Tuning a helical minibinder against PrtN

The binder covers a mixed surface on pyocin activator protein PrtN from an unclassified Sulfitobacter. Helices, strands and loops all contribute, placing hydrophobic side chains beside several acidic ones and a pair of glycines.

Target sequence: MARLSRAPIKPASKKLPQTQVLFTHKEKVKKLMKTIDLLLARFGGEPVIPLEIAANYWNFKPDTLKQKIDDGEIRIPYFSLDESSQKARKFILLVDLATLIENKYAAATAKFQDQWAELDAV

Starting binder, 64 residues long: SEFEGLSREELVEKYIELSREYPAALINKSKSKKGSAAYNGYKRTAAEKKAQIKEVAALRLAMQ

In silico complex, binder last:
């Protein structure tokens, strides 16, 4: 909080408007850790999340989330605790969900920065 | 325990590490022939990692 108000990250460029400075590696790690903390609190420390519960993040039915993962549209692995059964309940890892959230945010940030650079380049 | 005294950040880092090791052990167990030494070894590893995850999570949540 206080860092953002008094010690701004210096942009990589002091010239014409460019894409905003991306987060440093250290700040990416801190953001991931904070996201993990929040998910830990939400799920009571459980390291695996049932796929049907995870589907709520997309407002999908569980079968829809599974289909989108199988199609490669959502890049997160799911697994069962008993892989010998096709009927076994499917889970994703809490840490992988946190990583997916942060990766989506990073991609959205990059797209936003490209959009700014494109508009300013006129 | 081996996790007491770890900082907030160290507990999260440990949680991340253990959270990757746990499903890896479960997957390797499921690929092994039931009753084999490999199967039993992975089963034991998975149980150990789950217990460690539970302890780390409890310690981290208690800091809030």
């Amino acid at each position: 909080m206080a860092r953002l108000s008094r010690a701004p990250i210096k942009p990589a460029s002091k010239k014409l408007p460019q894409t905003q400075v991306l987060f440093t590696h250290k700040e990416k790690v801190k953001k991931l850790m904070k996201t993990i903390d929040l998910l830990l609190a939400r799920f009571g420390g459980e390291p695996v999340i049932p796929l049907e519960i995870a589907a709520n993040y997309w407002n999908f039915k569980p079968d829809t989330l599974k289909q989108k993962i199988d199609d490669g549209e959502i890049r997160i692995p799911y697994f069962s605790l008993d892989e010998s059964s096709q009927k076994a309940r499917k889970f994703i890892l809490l840490v992988d969900l946190a990583t997916l959230i942060e990766n989506k945010y990073a991609a959205a940030t990059a797209k936003f920065q490209d959009q700014w650079a494109e508009l300013d380049a006129v | 325990s081996e996790f007491e005294g770890l900082s907030r950040e160290e507990l999260v880092e440990k949680y991340i590490e253990l959270s990757r090791e746990y499903p890896a052990a479960l997957i390797n167990k499921s690929k092994s022939k039931k009753g084999s030494a490999a199967y039993n070894g992975y089963k034991r590893t998975a149980a150990e990692k789950k217990a460690q995850i539970k302890e780390v999570a409890a310690l981290r949540l208690a800091m809030q």

Two binder helices meet this surface. The first runs past the target's Met33, Ile36, Val95 and Phe79, while the second lies by its Asp37, Ala41 and the loop from Gly44 to Pro47. All structures and outcomes here are computed, not measured. Each round changes the incumbent, the best design so far.

Round 1. What happens with I27R in the first helix and L61Y in the second? Result: the design ranks far worse. Binder Leu61 rests against target Ala41 and Gly44, whereas Ile27 only grazes target Glu83. Tyrosine may be too bulky for that spot, but the variant cannot be placed reliably, and neither change is tested alone.

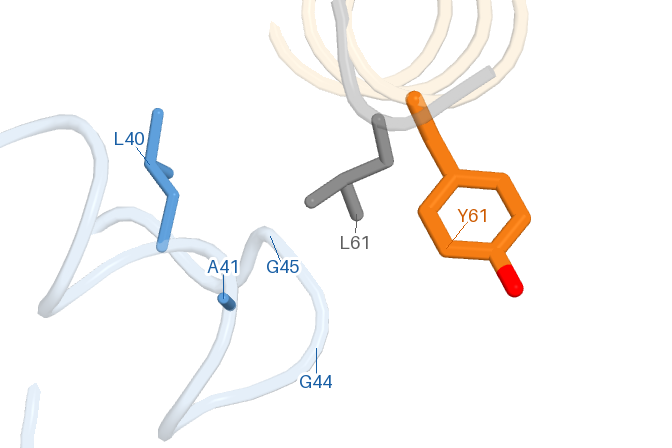
L61Y near target Leu40, Ala41 and Gly44, with the old side chain gray, the new one orange and target residues blue. In every panel, a dashed line is a polar contact in that particular model; only those that persist from model to model count as bonds in the text.

Round 2. How do Y15N and S19E fare in the first helix? Result: the modelled interaction gets much weaker. Binder Tyr15 lies against target Ile36, Leu40 and Pro47 and hydrogen-bonds to the Glu46 backbone. The variant has no dependable pose. Plausibly, asparagine covers too little of this surface, while glutamate brings charge near the target's nonpolar Leu93 and Val95.

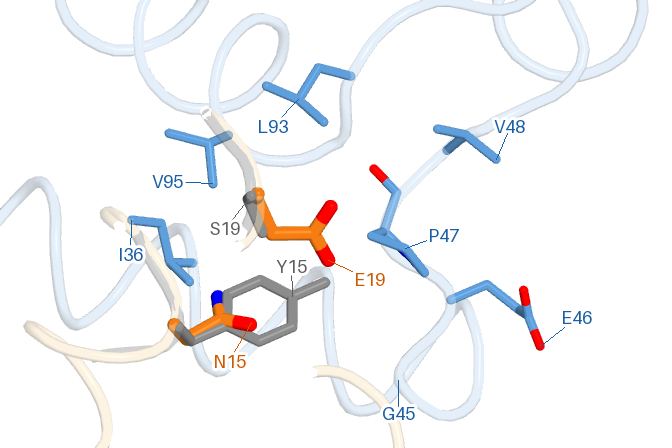
Y15N and S19E laid onto the earlier pose, near target Ile36, Pro47, Leu93 and Val95.

Round 3. What does I27Q do alone? Result: the ranking is about level, and the incumbent stays. Glutamine gives up a faint contact with target Glu83. Elsewhere, binder Lys54 gains a salt bridge to target Glu46 while packing on target Phe79 and Leu81 is lost, perhaps an even trade.

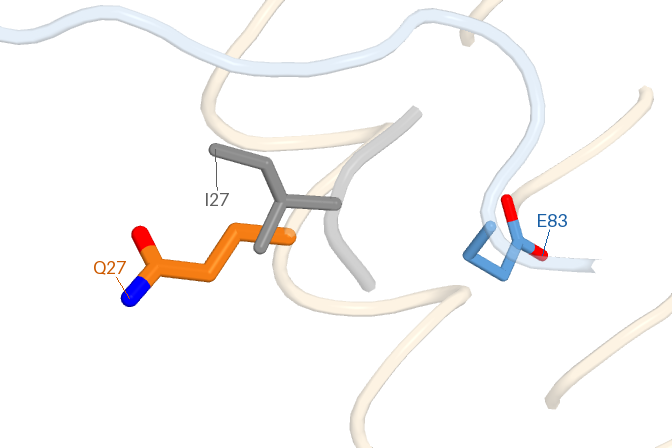
I27Q beside target Glu83.

Round 4. What about R8V with Y15K, both in the first helix? Result: this pair ranks far worse. Valine cannot keep binder Arg8's salt bridge to target Asp37, and lysine puts a charge where Tyr15 meets hydrophobic side chains. Either could matter, and the predicted placement is too uncertain to say more.

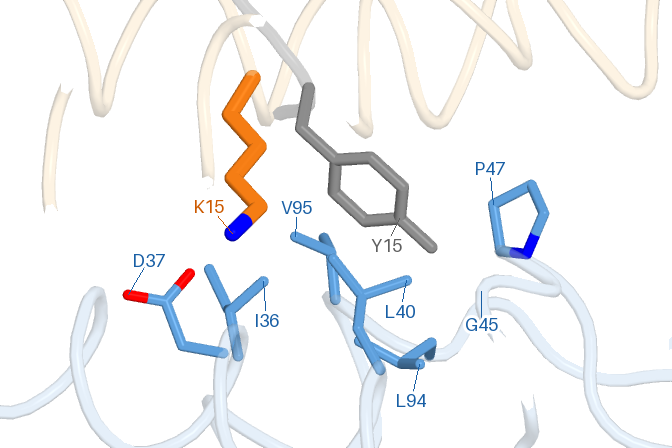
Y15K among target Ile36, Leu40, Pro47 and Val95.

Round 5. Does K31R, far along the first helix, make a difference? Result: the modelled interaction gets stronger, and K31R is carried forward. Binder Lys31 has no consistent partner, but arginine forms a salt bridge with target Glu83. Its longer reach and broad charged group probably help, although binder Ala57 loses contact with target Gly45.

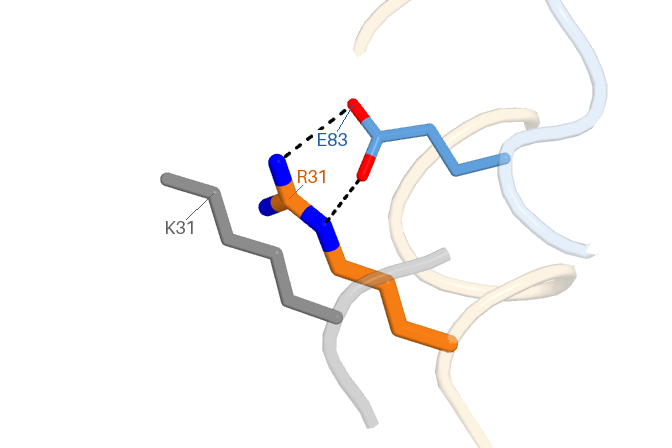
K31R beside target Glu83.

Round 6. How does I27Q fare alongside K54R in the second helix? Result: the variant ranks worse. In this incumbent, binder Ile27 sits against target Leu81 and Glu83, contacts that glutamine drops. The new Arg54 pairs with target Glu46, but binder Ser30 and Arg31 let go of target Glu83. Those losses seem to outweigh the gain.

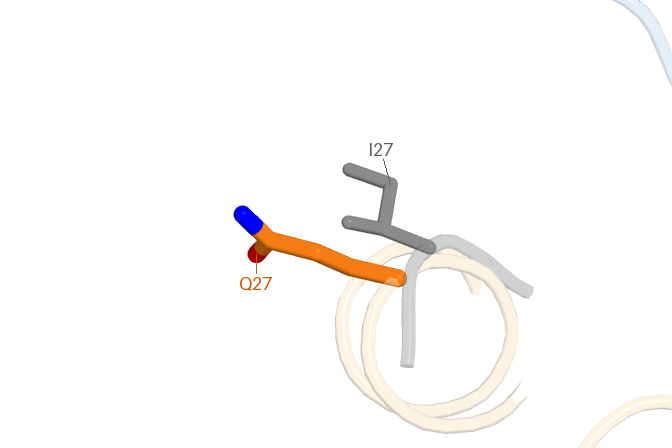
I27Q with the old binder laid onto the new pose, and no target residue close enough to draw.

Round 7. What follows from R60K in the second helix? Result: the modelled interaction weakens. Lysine keeps the salt bridge to target Asp37, and the only contact lost is a distant one, between binder Glu9 and target Met33. The contacts do not readily explain the drop.

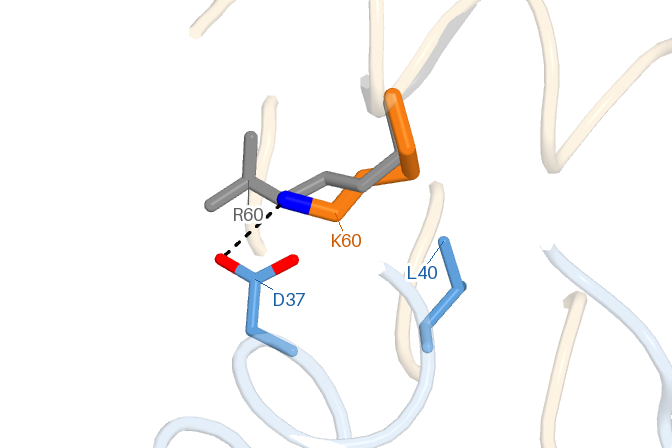
R60K near target Asp37 and Leu40.

Round 8. And R8H with E9D, early in the first helix? Result: the design ranks worse. Binder Arg8 now only brushes target Asp37, and histidine finds no regular partner. Binder Asp9 touches target Met33 as Glu9 does, so the cause is unclear.

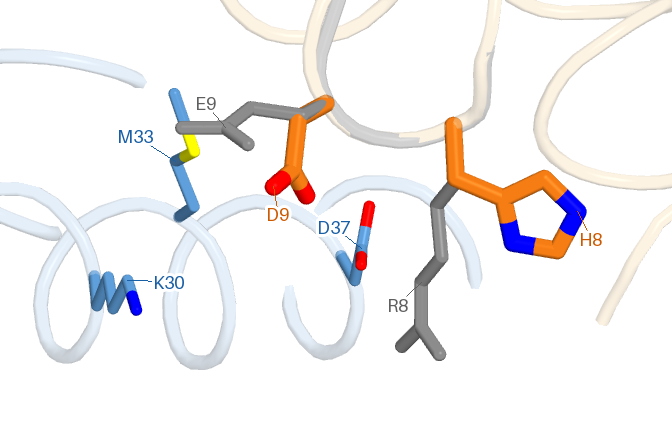
R8H and E9D near target Lys30, Met33 and Asp37.

Round 9. What do R20Y and P23L do in the middle of the first helix? Result: the pair ranks better, and both join the incumbent. Binder Arg20 touches target Leu93 and forms a salt bridge with Asp96. Tyrosine keeps the first contact, hydrogen-bonds to Asp96 and adds target Val95. Binder Pro23 meets target Val48, whereas leucine reaches Phe79 and Leu93. Broader hydrophobic cover may explain the gain, as may removing a proline from a helix, but the credit cannot be divided.

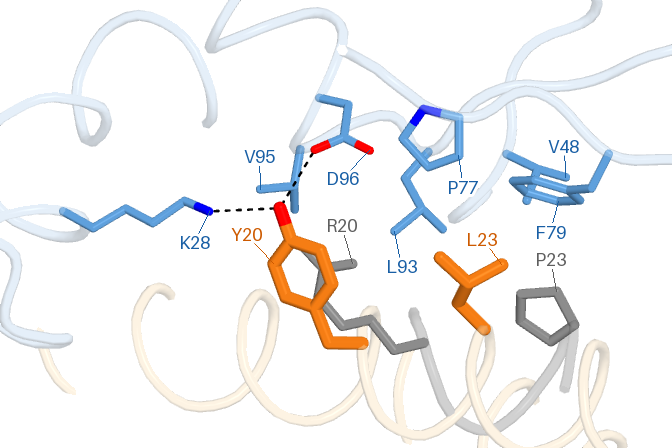
R20Y and P23L near target Val48, Phe79, Leu93, Val95 and Asp96.

Round 10. What if Y15L accompanies the reversal Y20R? Result: the modelled interaction gets much weaker. Binder Tyr15 covers target Ile36, Leu40, Leu94 and Val95, and Tyr20 covers target Leu93 and Val95. Removing both rings may strip too much from this patch, though the variant yields no trustworthy pose.

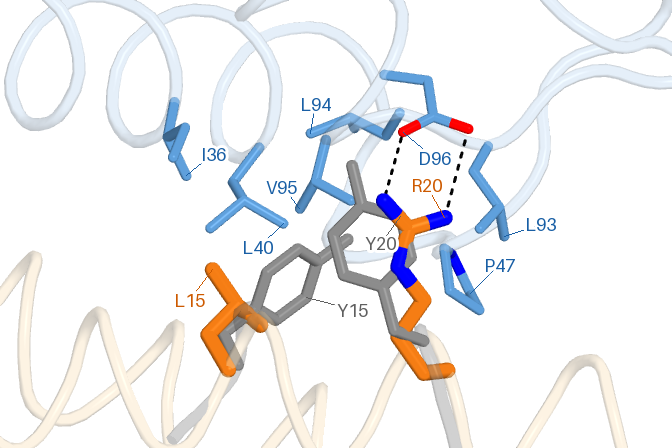
Y15L and Y20R near target Ile36, Leu40, Leu93, Val95 and Asp96.

Round 11. How does Y15L fare with R60L? Result: the design ranks about the same and is not adopted. Binder Leu15 retains target Leu40 and Val95 but loses tyrosine's backbone hydrogen bond. Leu60 trades the salt bridge with target Asp37 for contact with Leu40, and binder Gln64 hydrogen-bonds to the Asp37 backbone. These new contacts may compensate, so neither original side chain is indispensable.

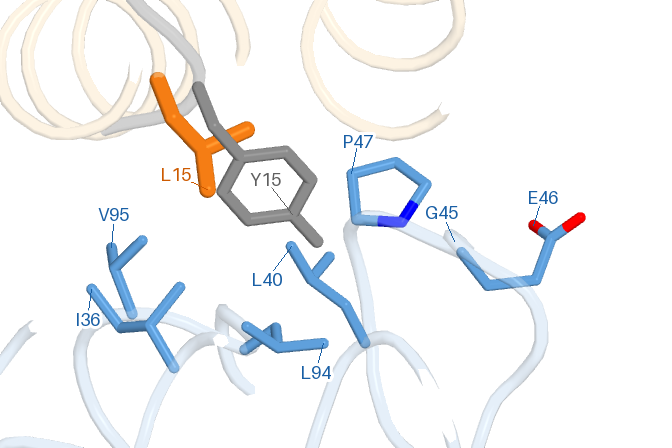
Y15L among target Ile36, Leu40, Glu46 and Val95.

Round 12. And Y15L with K54R? Result: this combination ranks far worse. Binder Leu15 touches target Ile36 and Leu40, while Arg54 keeps the bridge to target Glu46 and adds Gly44 and Gly45. However, the binder shifts, and its Val12, Ile16 and Leu26 lose hydrophobic contacts. The effect of leucine at position 15 apparently depends on its companion change.

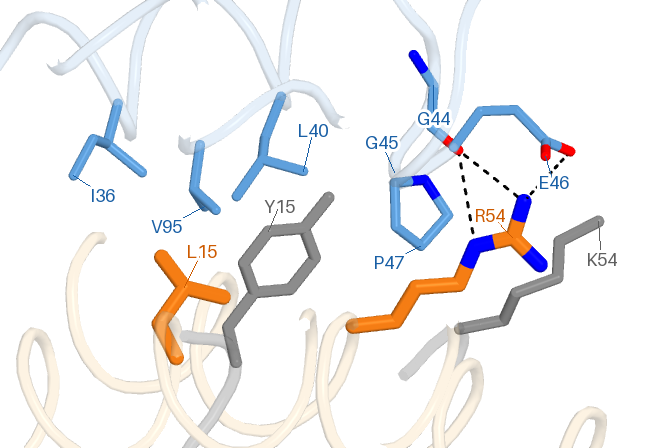
Y15L and K54R near target Ile36, Leu40, Gly44 and Glu46.

Round 13. What comes of I53V and R60S in the second helix? Result: a weaker modelled interaction. Valine still meets target Pro47, but serine only skims target Asp37 and Leu40, and binder Leu26 leaves target Phe79. A possible cause is losing the Asp37 salt bridge without the packing that leucine offers there.

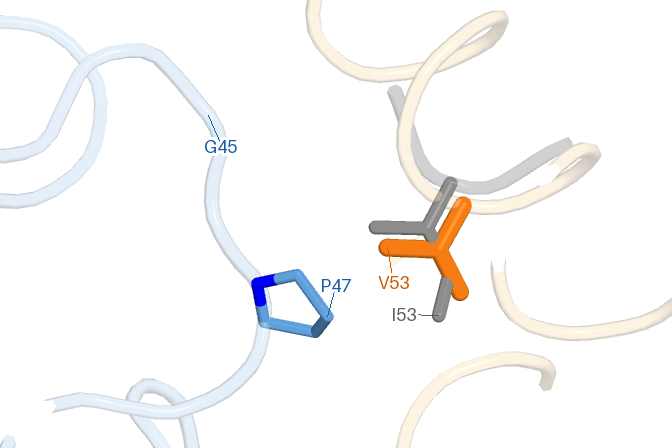
I53V beside target Gly45 and Pro47.

Round 14. How do I16V and L61V, one in each helix, compare? Result: they rank far worse. Binder Ile16 reaches target Val29, Ile36 and Val95, of which valine keeps only Val95. At binder position 61, valine loses target Leu40 and Ala41. The shorter side chains probably leave gaps.

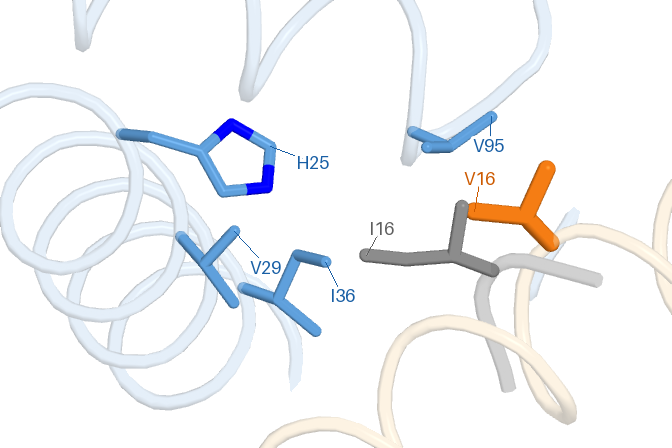
I16V near target Val29, Ile36 and Val95.

Round 15. What is the effect of S19T with R60E? Result: the modelled interaction becomes far weaker. Binder Ser19 lightly touches target Pro47, Leu93 and Val95, and Arg60 pairs with target Asp37. Glutamate would likely repel that acid, but no reliable pose emerges, and threonine may contribute too.

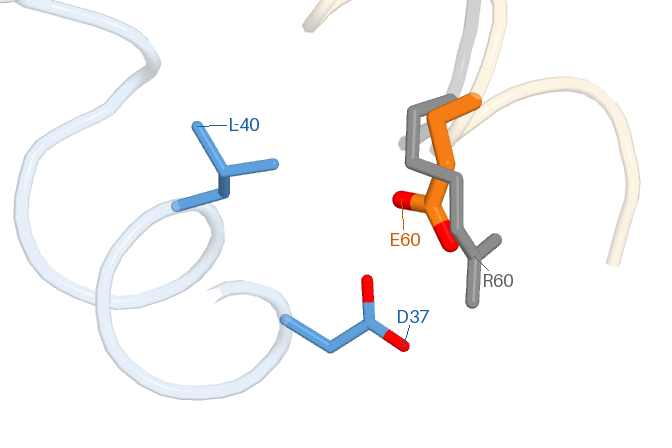
R60E laid onto the earlier pose, near target Asp37 and Leu40.

Round 16. What do I53L and K54L do in the second helix? Result: the design ranks better, and both changes are kept. Binder Leu53 stays on target Pro47, while Leu54 gives up the bridge to target Glu46 and just grazes that loop. Binder Tyr15 moves its backbone hydrogen bond from target Glu46 to Gly45, gaining Pro47 and losing Leu94. A better fit around the loop is plausible, though neither change is isolated.

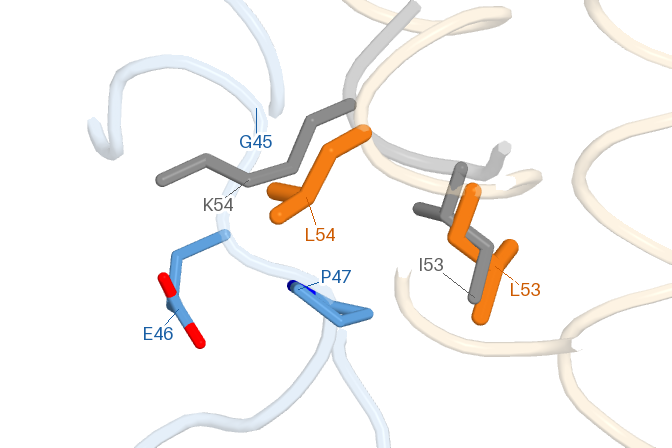
I53L and K54L beside target Gly45, Glu46 and Pro47.

The best design carries R20Y, P23L, K31R, I53L and K54L. It ranks far better than the start, and its interface is predicted with confidence.

Final sequence: SEFEGLSREELVEKYIELSYEYLAALINKSRSKKGSAAYNGYKRTAAEKKAQLLEVAALRLAMQ

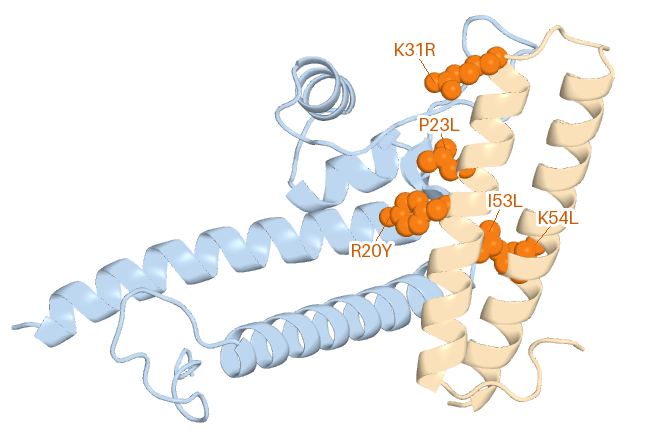
The final complex, with the target pale blue, the binder pale orange and side chains that differ from the start as orange spheres.

What does PrtN want from a binder? The predictions favor broad hydrophobic cover from the first helix: Val12 and Ile16 on target Ile36, Tyr15 on target Leu40, Pro47 and Val95, and Tyr20 with Leu23 across target Phe79, Leu93 and Val95. Both tyrosines also supply hydrogen bonds. Arginine is favored at binder position 31, although its bridge to target Glu83 does not persist in the final model.

On the second helix, the predictions favor leucines at 53 and 54 by the target's Pro47 loop, Leu61 on target Leu40 and Ala41, and Arg60 facing target Asp37. Leucines at binder positions 15 and 60 are tolerated together. The predictions disfavor designs with asparagine or lysine at 15, with lysine, serine or glutamate at 60, or with both 16 and 61 shortened, though most of that evidence comes from paired changes. An added salt bridge does not guarantee a better rank, especially when packing is lost elsewhere.